Mutating an antibody Fv against a Tevenvirinae phage protein

The target was a phage protein from Tevenvirinae.

Target sequence: MTDITKQELVWITPIEYADRYIVSAANRYFKADGSELIIPCVRHYSREHHHIIDLLLESGQIQSKMAYDLNQGFIDQYSNYWTRKEALIIATNANQIGRHRPKTWPEDELFSEDLY

Starting heavy and light chains, each numbered sequentially: VH: QVQLQQSGAELVRPGASVTLSCKASGYTFTDYEMHWVKQTPVHGLEWIGTILPGFDDIAYNQKFKGKAILTAGKSSSTAYMELRSLTSEDSAVYYCTGLYHSSYYWGQGTLVTVSA VL: DVVMTQTPLSLPVSLGDQASISCRSSQSLQNPDGESALHWYLQKPGQSPNLLIYKVSSRFSGVPDRFSGSGSGTDFTLKISRVEAEDLGVYFCSQASQLPFTFGGGTKLEIK

Folding the sequences together gives this model.
């Protein structure tokens, strides 16, 4: 397999992205021990999500209510977390872009407004 | 287009307080983070804190906790920062900067001068 | 706090030159995903900072392709392939990977 073949595999859908589709937006939070807690949401700043995060913070399950930058991402049907850039690749390969809403700027990142 | 319009320059006495404003347009104000940044020649750019205007979710840089108080008027799409107990070290240009679709948009800045 | 160190502090150039600005963080900005919340801004005289590059290498809308960003981990670079007069000003890097968010000290790009 040549370097040209590796480039072709990148834009065709690498094996780790095969048979996946984006199910929901999700925020990534961290517990006190540094492990991840991935919380699905309708939008990254939605009412129902906010209520859950308040409870988690009050109980000490998470250390901060704000998911920053790369911690505002998406989950697939296997509950794996993906950044906006990764999720764009998955959603594009699954034909989820442009179905219900036009793609927003920037073109290389997924936003929940791109899906619903 | 995304625009952030800040309030005018302030000349204030030591020990007083001042409230700066930042009016947002061109996007849904309540759905995105608003940050405040201080600029001085000595310390450069310093992040003060972040407010999520749709909720009372606020994060402060510990350096500015108690000095700065962030609030927002949701119906007016305006973020506010109160600076308390002013000293000459608070003389600076203060910016609001809003995160929209992975991009930071900056207001024009407000000069605060603290003079006896 | 993550310390962001920029070099050089001043970069004199002639128009048409290539320019390169370094930004180094005191700890890795690489999230488990392999991406970094590392951004570049230009502040022209009398103006606020304006976003140029977000997430290491992505150009903001309207930013010419003579600007490119690269790097990973703790070492990041902004390059300008052919400096034009409108590129003059102070360049800042920033990180948004962890609180408090922090900025580099700036690099002044100026004419020789």
């Amino acid at each position: 397999m040549t370097d040209i073949t590796k480039q072709e595999l990148v834009w065709i859908t690498p094996i780790e992205y095969a048979d996946r589709y984006i199910v929901s937006a999700a925020n990534r939070y961290f517990k006190a021990d540094g492990s991840e807690l991935i919380i699905p949401c309708v939008r990254h700043y939605s009412r129902e999500h906010h209520h859950i995060i308040d409870l988690l913070l009050e109980s000490g399950q998470i250390q901060s209510k704000m998911a920053y930058d790369l911690n505002q991402g998406f989950i697939d049907q296997y509950s794996n977390y993906w950044t906006r850039k990764e999720a764009l690749i998955i959603a594009t390969n699954a034909n989820q872009i442009g179905r219900h809403r036009p793609k927003t700027w920037p073109e290389d990142e997924l936003f929940s407004e791109d899906l619903y | 287009q995304v625009q952030l319009q800040q309030s005018g320059a302030e000349l204030v006495r030591p020990g007083a307080s001042v409230t700066l404003s930042c009016k947002a347009s061109g996007y849904t104000f309540t759905d995105y983070e608003m940050h405040w940044v201080k600029q001085t020649p000595v310390h450069g750019l310093e992040w003060i804190g972040t407010i999520l205007p749709g909720f009372d979710d606020i994060a402060y840089n510990q350096k500015f906790k108690g000095k700065a108080i962030l609030t927002a008027g949701k119906s007016s799409s305006t973020a506010y920062m109160e600076l308390r107990s002013l000293t000459s070290e608070d003389s600076a240009v203060y910016y609001c900067t809003g995160l929209y679709h992975s991009s930071y948009y900056w207001g024009q800045g407000t000069l605060v001068t603290v003079s006896a | 706090d993550v310390v962001m160190t920029q070099t050089p502090l001043s970069l004199p150039v002639s128009l048409g030159d290539q320019a390169s600005i370094s930004c180094r963080s005191s700890q890795s900005l690489q999230n488990p995903d392999g991406e970094s919340a590392l951004h570049w801004y230009l502040q022209k005289p009398g103006q606020s900072p304006n976003l140029l590059i977000y997430k290491v290498s992505s150009r903001f809308s309207g930013v010419p392709d003579r600007f490119s960003g690269s790097g990973s981990g703790t070492d990041f670079t902004l390059k300008i392939s052919r400096v034009e007069a409108e590129d003059l000003g102070v360049y800042f890097c920033s990180q948004a990977s962890q609180l408090p968010f922090t900025f580099g000290g700036g690099t002044k790009l100026e004419i020789k």

All structures and effects described here were predicted by a structural model, and none was verified by measurement.

1. Heavy aspartate 57 to serine was paired with light lysine 55 to valine. The aspartate had formed a salt bridge with target Lys65, and the lysine with target Asp69 and Glu109. The mutant was predicted to be very damaging. Ser57 kept a hydrogen bond to target His50, but all three salt bridges disappeared, the likely cause.

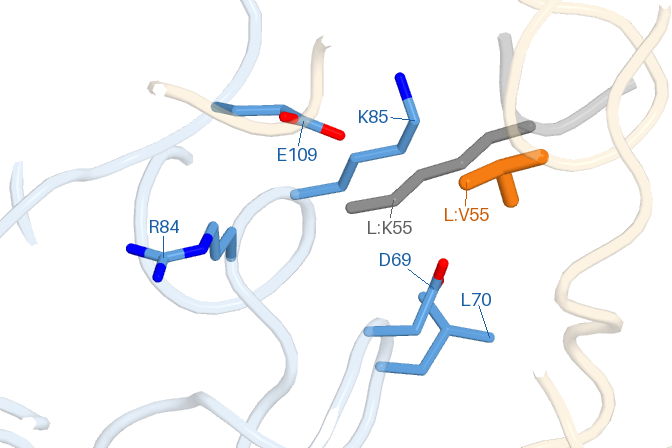
Light lysine 55 (gray) to valine (orange), with target Asp69, Leu70 and Glu109 (blue). Throughout, dashed lines are the polar contacts of just the one model drawn; a bond that most other predictions lack is treated as absent in the text.

2. Heavy serine 103 to leucine came with light tyrosine 54 to leucine. The serine had grazed target Trp105, while the framework tyrosine lay against target Trp105 and Pro106 and hydrogen-bonded to Asp108. Affinity was expected to fall sharply. No reliable binding pose emerged, so the contacts could not explain why.

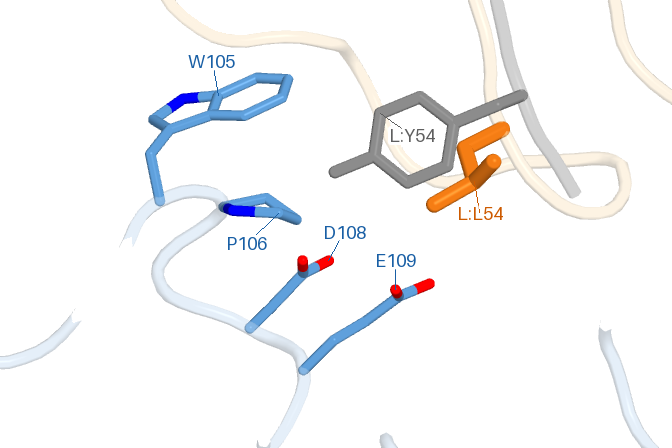
Light tyrosine 54 to leucine, with target Trp105, Pro106 and Asp108.

3. The mutations were heavy serine 102 to histidine and light alanine 96 to arginine. The serine had hydrogen-bonded to target Glu109, and the alanine hardly reached target Tyr68 and Asp69. This pair was expected to reduce affinity. His102 kept the bond and Arg96 gained a salt bridge to target Asp69, leaving the decline unexplained.

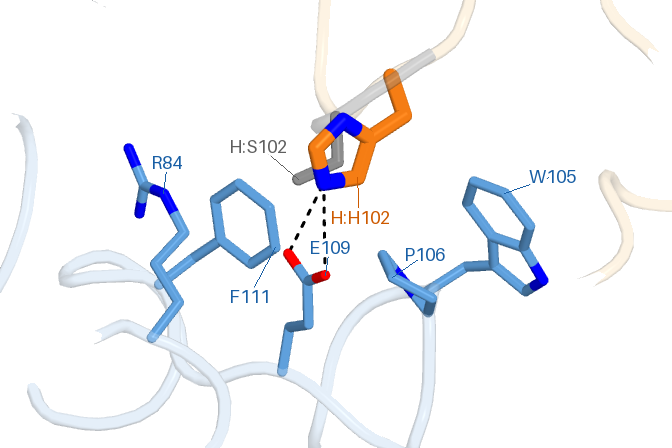
Heavy serine 102 to histidine, near target Trp105 and Glu109.

4. Heavy isoleucine 58 to threonine accompanied light glutamate 35 to leucine. The isoleucine had brushed target Met66. The CDR-L1 glutamate had touched target Leu70 and Lys85 and hydrogen-bonded to Thr83, close to Glu86. Predicted to be advantageous, this mutant became the best design so far. Leu35 still rested on target Leu70 and Thr83, and removing a negative charge beside Glu86 plausibly helped, though neither mutation was tested alone.

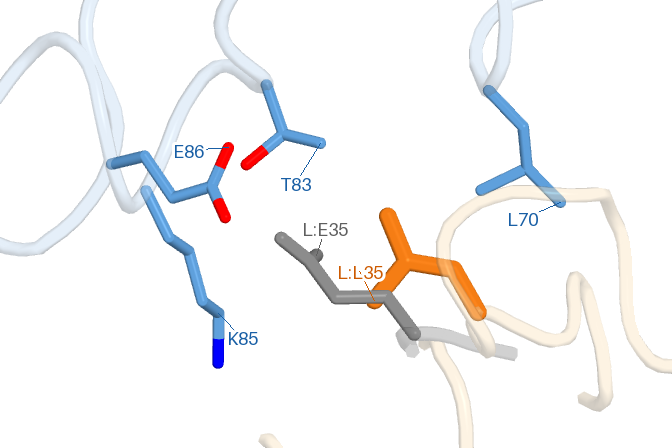
Light glutamate 35 to leucine, with target Leu70, Thr83 and Glu86.

5. Heavy leucine 52 to glutamate was combined with light asparagine 31 to tyrosine. The leucine had contacted target Tyr45 and Met66, the asparagine target Leu70. Expected affinity fell below that of the best design so far. Tyr31 added contact with target Asn71, but heavy Glu52 and Phe55 both lost target Tyr45, suggesting that a charge suited this hydrophobic patch poorly.

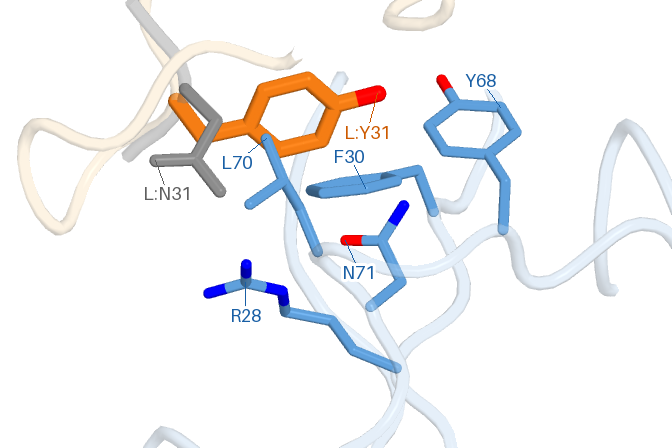
Light asparagine 31 to tyrosine, near target Leu70 and Asn71.

6. Next came heavy threonine 50 to aspartate and light serine 61 to alanine, at positions touching target Met66 and Trp105, respectively. The pair was predicted to be tolerated, without gain, and was not kept. Ala61 retained its contact, and Asp50 traded target Met66 for a hydrogen bond to Tyr68, perhaps an even exchange.

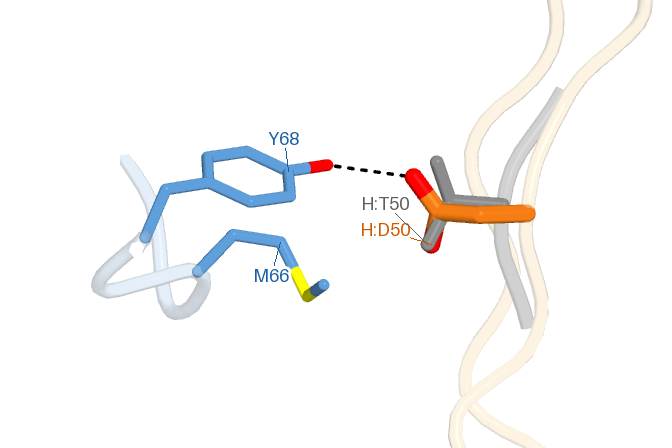
Heavy threonine 50 to aspartate, with target Met66 and Tyr68.

7. CDR-H1 received heavy tyrosine 32 to leucine and heavy glutamate 33 to threonine. The originals had hydrogen-bonded to target Glu113 and Tyr45, respectively. The prediction was severe damage. The antibody could not be placed with confidence, possibly because leucine cannot make a side-chain hydrogen bond and threonine has less reach.

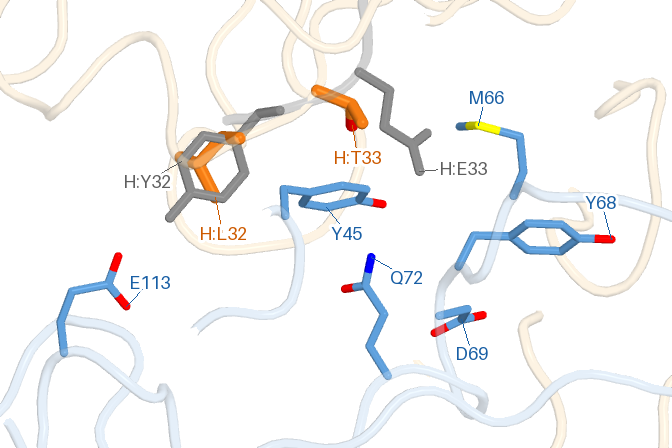
Heavy tyrosine 32 to leucine and glutamate 33 to threonine, with target Tyr45, Tyr68 and Glu113.

8. Light serine 58 to asparagine was joined by light leucine 99 to valine. The serine now scarcely reached target Lys85, and the leucine lay against target Tyr68. This mutant was expected to enhance affinity and became the best design so far. Asn58 hydrogen-bonded to target Lys85, Val99 kept its contact, and heavy Thr50 also reached target Tyr68. Either mutation could have contributed.

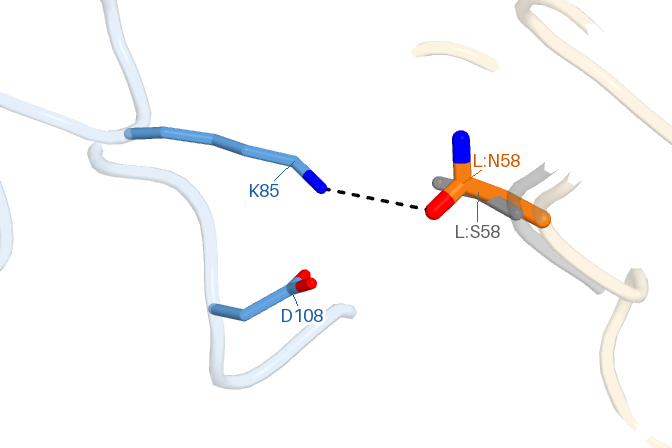
Light serine 58 to asparagine, with target Lys85 and Asp108.

9. Heavy phenylalanine 55 to isoleucine came with the reversion of light asparagine 58 to serine. The ring had covered target Tyr45, Ser46, Arg47 and His50, while the asparagine bonded to target Lys85. Together they were predicted to be damaging. Ile55 reached only His50 and the hydrogen bond vanished, so both losses may have mattered.

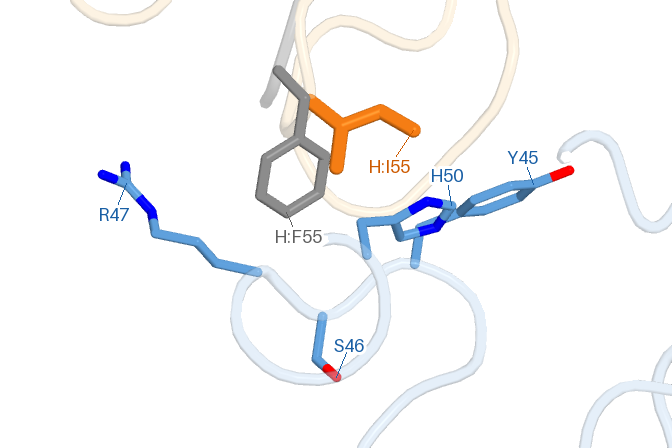
Heavy phenylalanine 55 to isoleucine, with target Tyr45, Arg47 and His50.

10. Heavy leucine 52 to phenylalanine was tried with light serine 61 to alanine. The leucine had touched target Tyr45 and Met66, the serine target Trp105. Reduced affinity was expected. Phe52 reached target Tyr68, but heavy Glu33 and Thr50 lost it, suggesting that the larger ring crowded its neighbours.

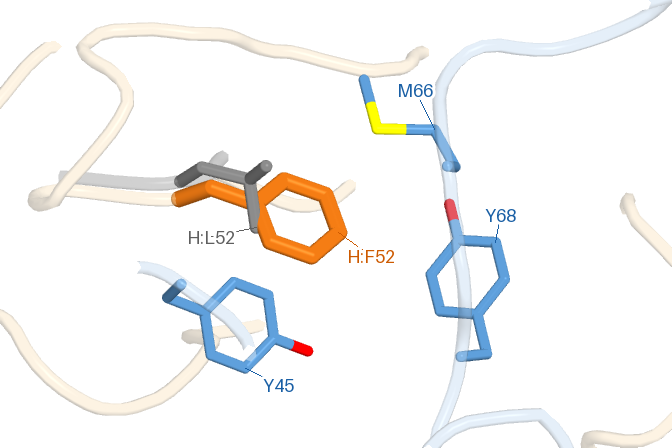
Heavy leucine 52 to phenylalanine, with target Tyr45, Met66 and Tyr68.

11. This mutant carried light leucine 35 to proline and light tyrosine 54 to tryptophan. The leucine had rested on target Leu70 and Thr83, the tyrosine on target Trp105. It was predicted to be highly damaging. Pro35 only skimmed Leu70, and Trp54 left target Trp105 for Pro106 and Glu109, probably loosening two hydrophobic patches.

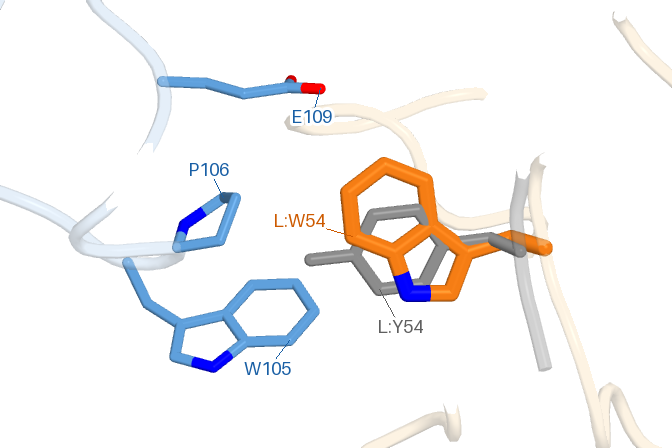
Light tyrosine 54 to tryptophan, with target Trp105, Pro106 and Glu109.

12. Heavy leucine 52 to isoleucine accompanied light proline 32 to glycine. The leucine had contacted target Tyr45 and Met66, the proline target Phe30. The pair was expected to reduce affinity. Ile52 kept both partners, whereas Gly32 made no lasting contact and may have left CDR-L1 more flexible.

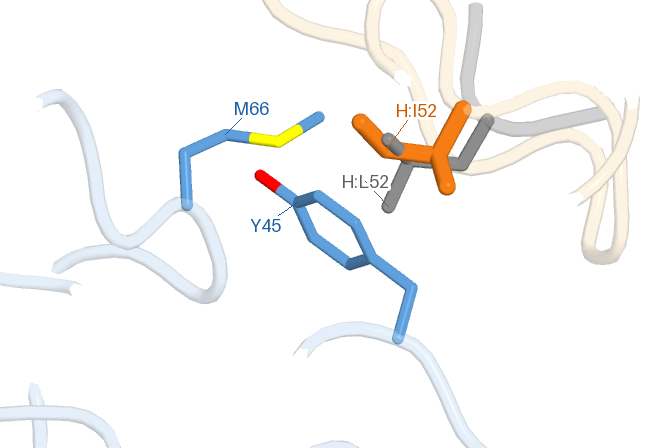
Heavy leucine 52 to isoleucine, with target Tyr45 and Met66.

13. The mutations were heavy threonine 50 to proline and light serine 36 to leucine. The threonine had touched target Tyr68, and the serine grazed target Leu70. Predicted affinity hardly changed, and neither was kept. Pro50 added contact with target Met66, perhaps offset by light Asn31 and Lys55 losing target Leu70.

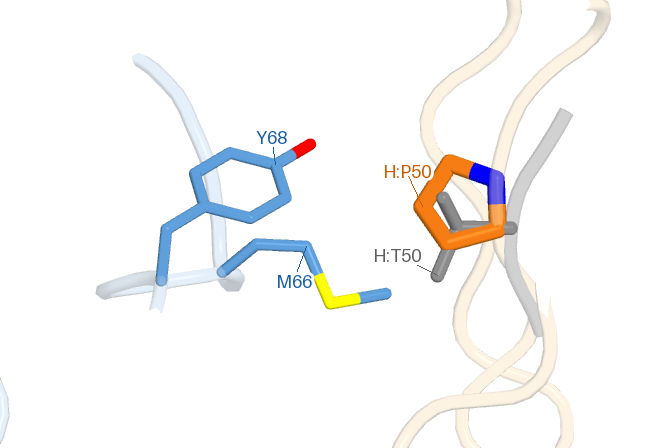
Heavy threonine 50 to proline, with target Met66 and Tyr68.

14. Heavy aspartate 57 to glutamate was paired with light aspartate 33 to glycine. These aspartates had formed salt bridges with target Lys65 and Arg28, respectively. A large drop in affinity was expected. Glu57 kept its bridge, but the one to Arg28 was lost and the antibody shifted on the target. The missing charge or the longer glutamate could have been responsible.

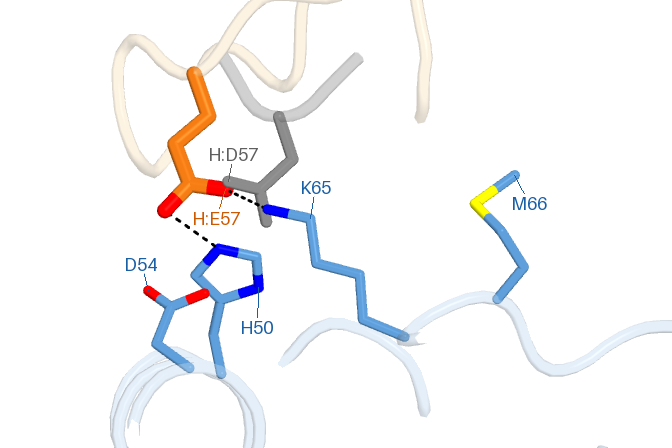
Heavy aspartate 57 to glutamate, with target His50, Asp54 and Lys65.

15. Heavy phenylalanine 55 to lysine came with light serine 36 to aspartate. The ring had covered target Tyr45 through Arg47 and His50, while the serine brushed target Leu70. This was predicted to be severely damaging. No dependable pose was found, though a lysine near target Arg47 would plausibly be repelled.

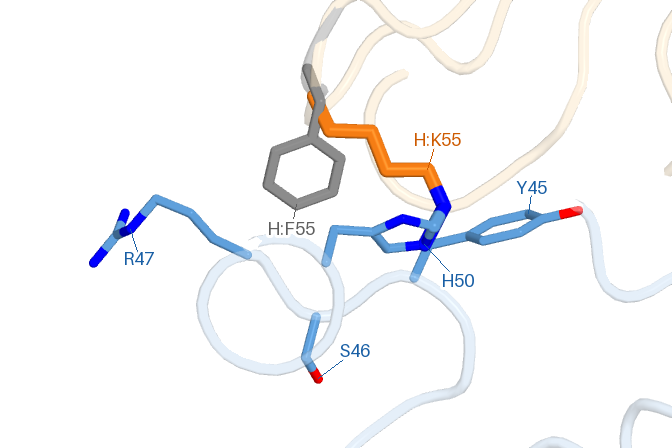
Heavy phenylalanine 55 to lysine, with target Tyr45, Arg47 and His50.

16. Heavy phenylalanine 55 to leucine was combined with heavy serine 103 to leucine. The ring had occupied that same patch, and the serine lightly touched target Trp105. The mutant was expected to reduce affinity greatly. Its pose was uncertain, so the lost ring and the added bulk in CDR-H3 both remained possible causes.

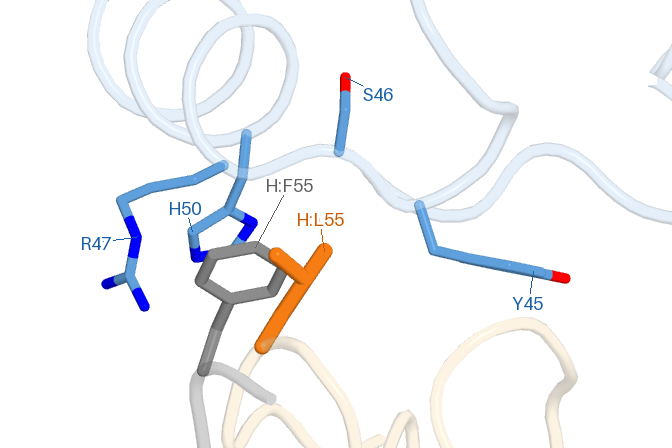
Heavy phenylalanine 55 to leucine, with target Tyr45, Arg47 and His50.

17. Heavy leucine 52 to isoleucine was tried with light phenylalanine 101 to isoleucine. The leucine had touched target Tyr45 and Met66, the phenylalanine target Tyr68. Predicted to be tolerated but no better, the pair was not kept. Of those contacts only the one to Tyr45 survived, and it was unclear why the losses cost so little.

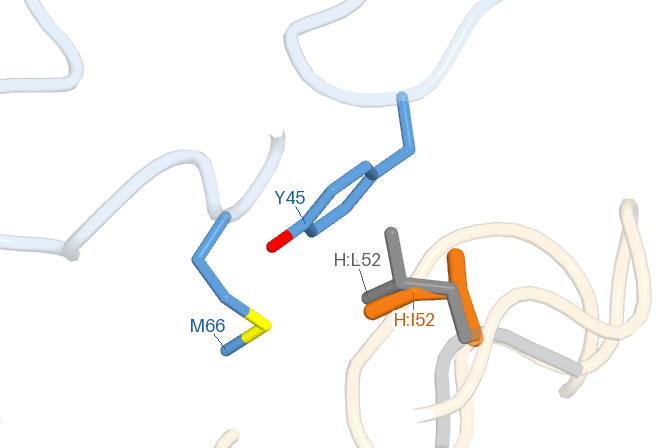
Heavy leucine 52 to isoleucine, beside target Tyr45 and Met66.

The best design overall was mutant 8, carrying heavy isoleucine 58 to threonine, light glutamate 35 to leucine, light serine 58 to asparagine and light leucine 99 to valine. Its interface was confidently modelled, and it was expected to bind far better than the starting antibody.

Final sequences: VH: QVQLQQSGAELVRPGASVTLSCKASGYTFTDYEMHWVKQTPVHGLEWIGTILPGFDDTAYNQKFKGKAILTAGKSSSTAYMELRSLTSEDSAVYYCTGLYHSSYYWGQGTLVTVSA VL: DVVMTQTPLSLPVSLGDQASISCRSSQSLQNPDGLSALHWYLQKPGQSPNLLIYKVSNRFSGVPDRFSGSGSGTDFTLKISRVEAEDLGVYFCSQASQVPFTFGGGTKLEIK

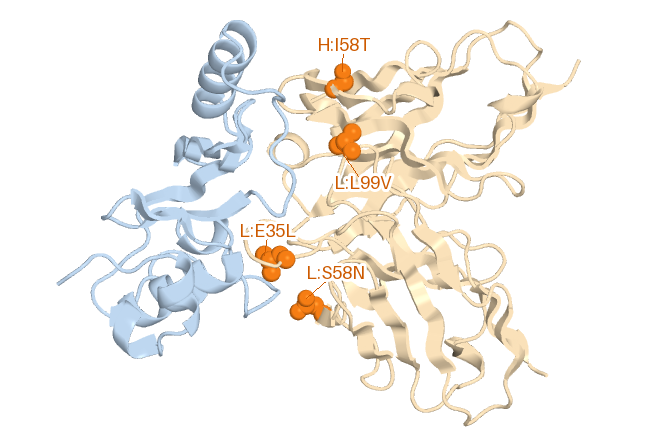
The final complex, with the target pale blue, the antibody pale orange and the mutated side chains as orange spheres.

Because mutations came in pairs, lessons about single positions remained inferences. On the heavy chain, the predictions favored an aromatic Phe55 across target Tyr45, Arg47 and His50, a medium-sized hydrophobic residue at 52, and hydrogen bonds from Tyr32 and Glu33. On the light chain, they favored Tyr54 against target Trp105, Pro32 against target Phe30, an uncharged Leu35 on target Leu70 and Thr83, and a polar Asn58 reaching target Lys85. They also favored keeping complementary charges: heavy Asp57 with target Lys65, light Asp33 with target Arg28, and light Lys55 with target Asp69 and Glu109.

Heavy 50 and light 61, 99 and 101 appeared more permissive. The predictions argued against removing those salt bridges, replacing heavy Phe55 or light Tyr54, placing an acid or a large ring at heavy 52, and, more tentatively, putting leucine at heavy 103.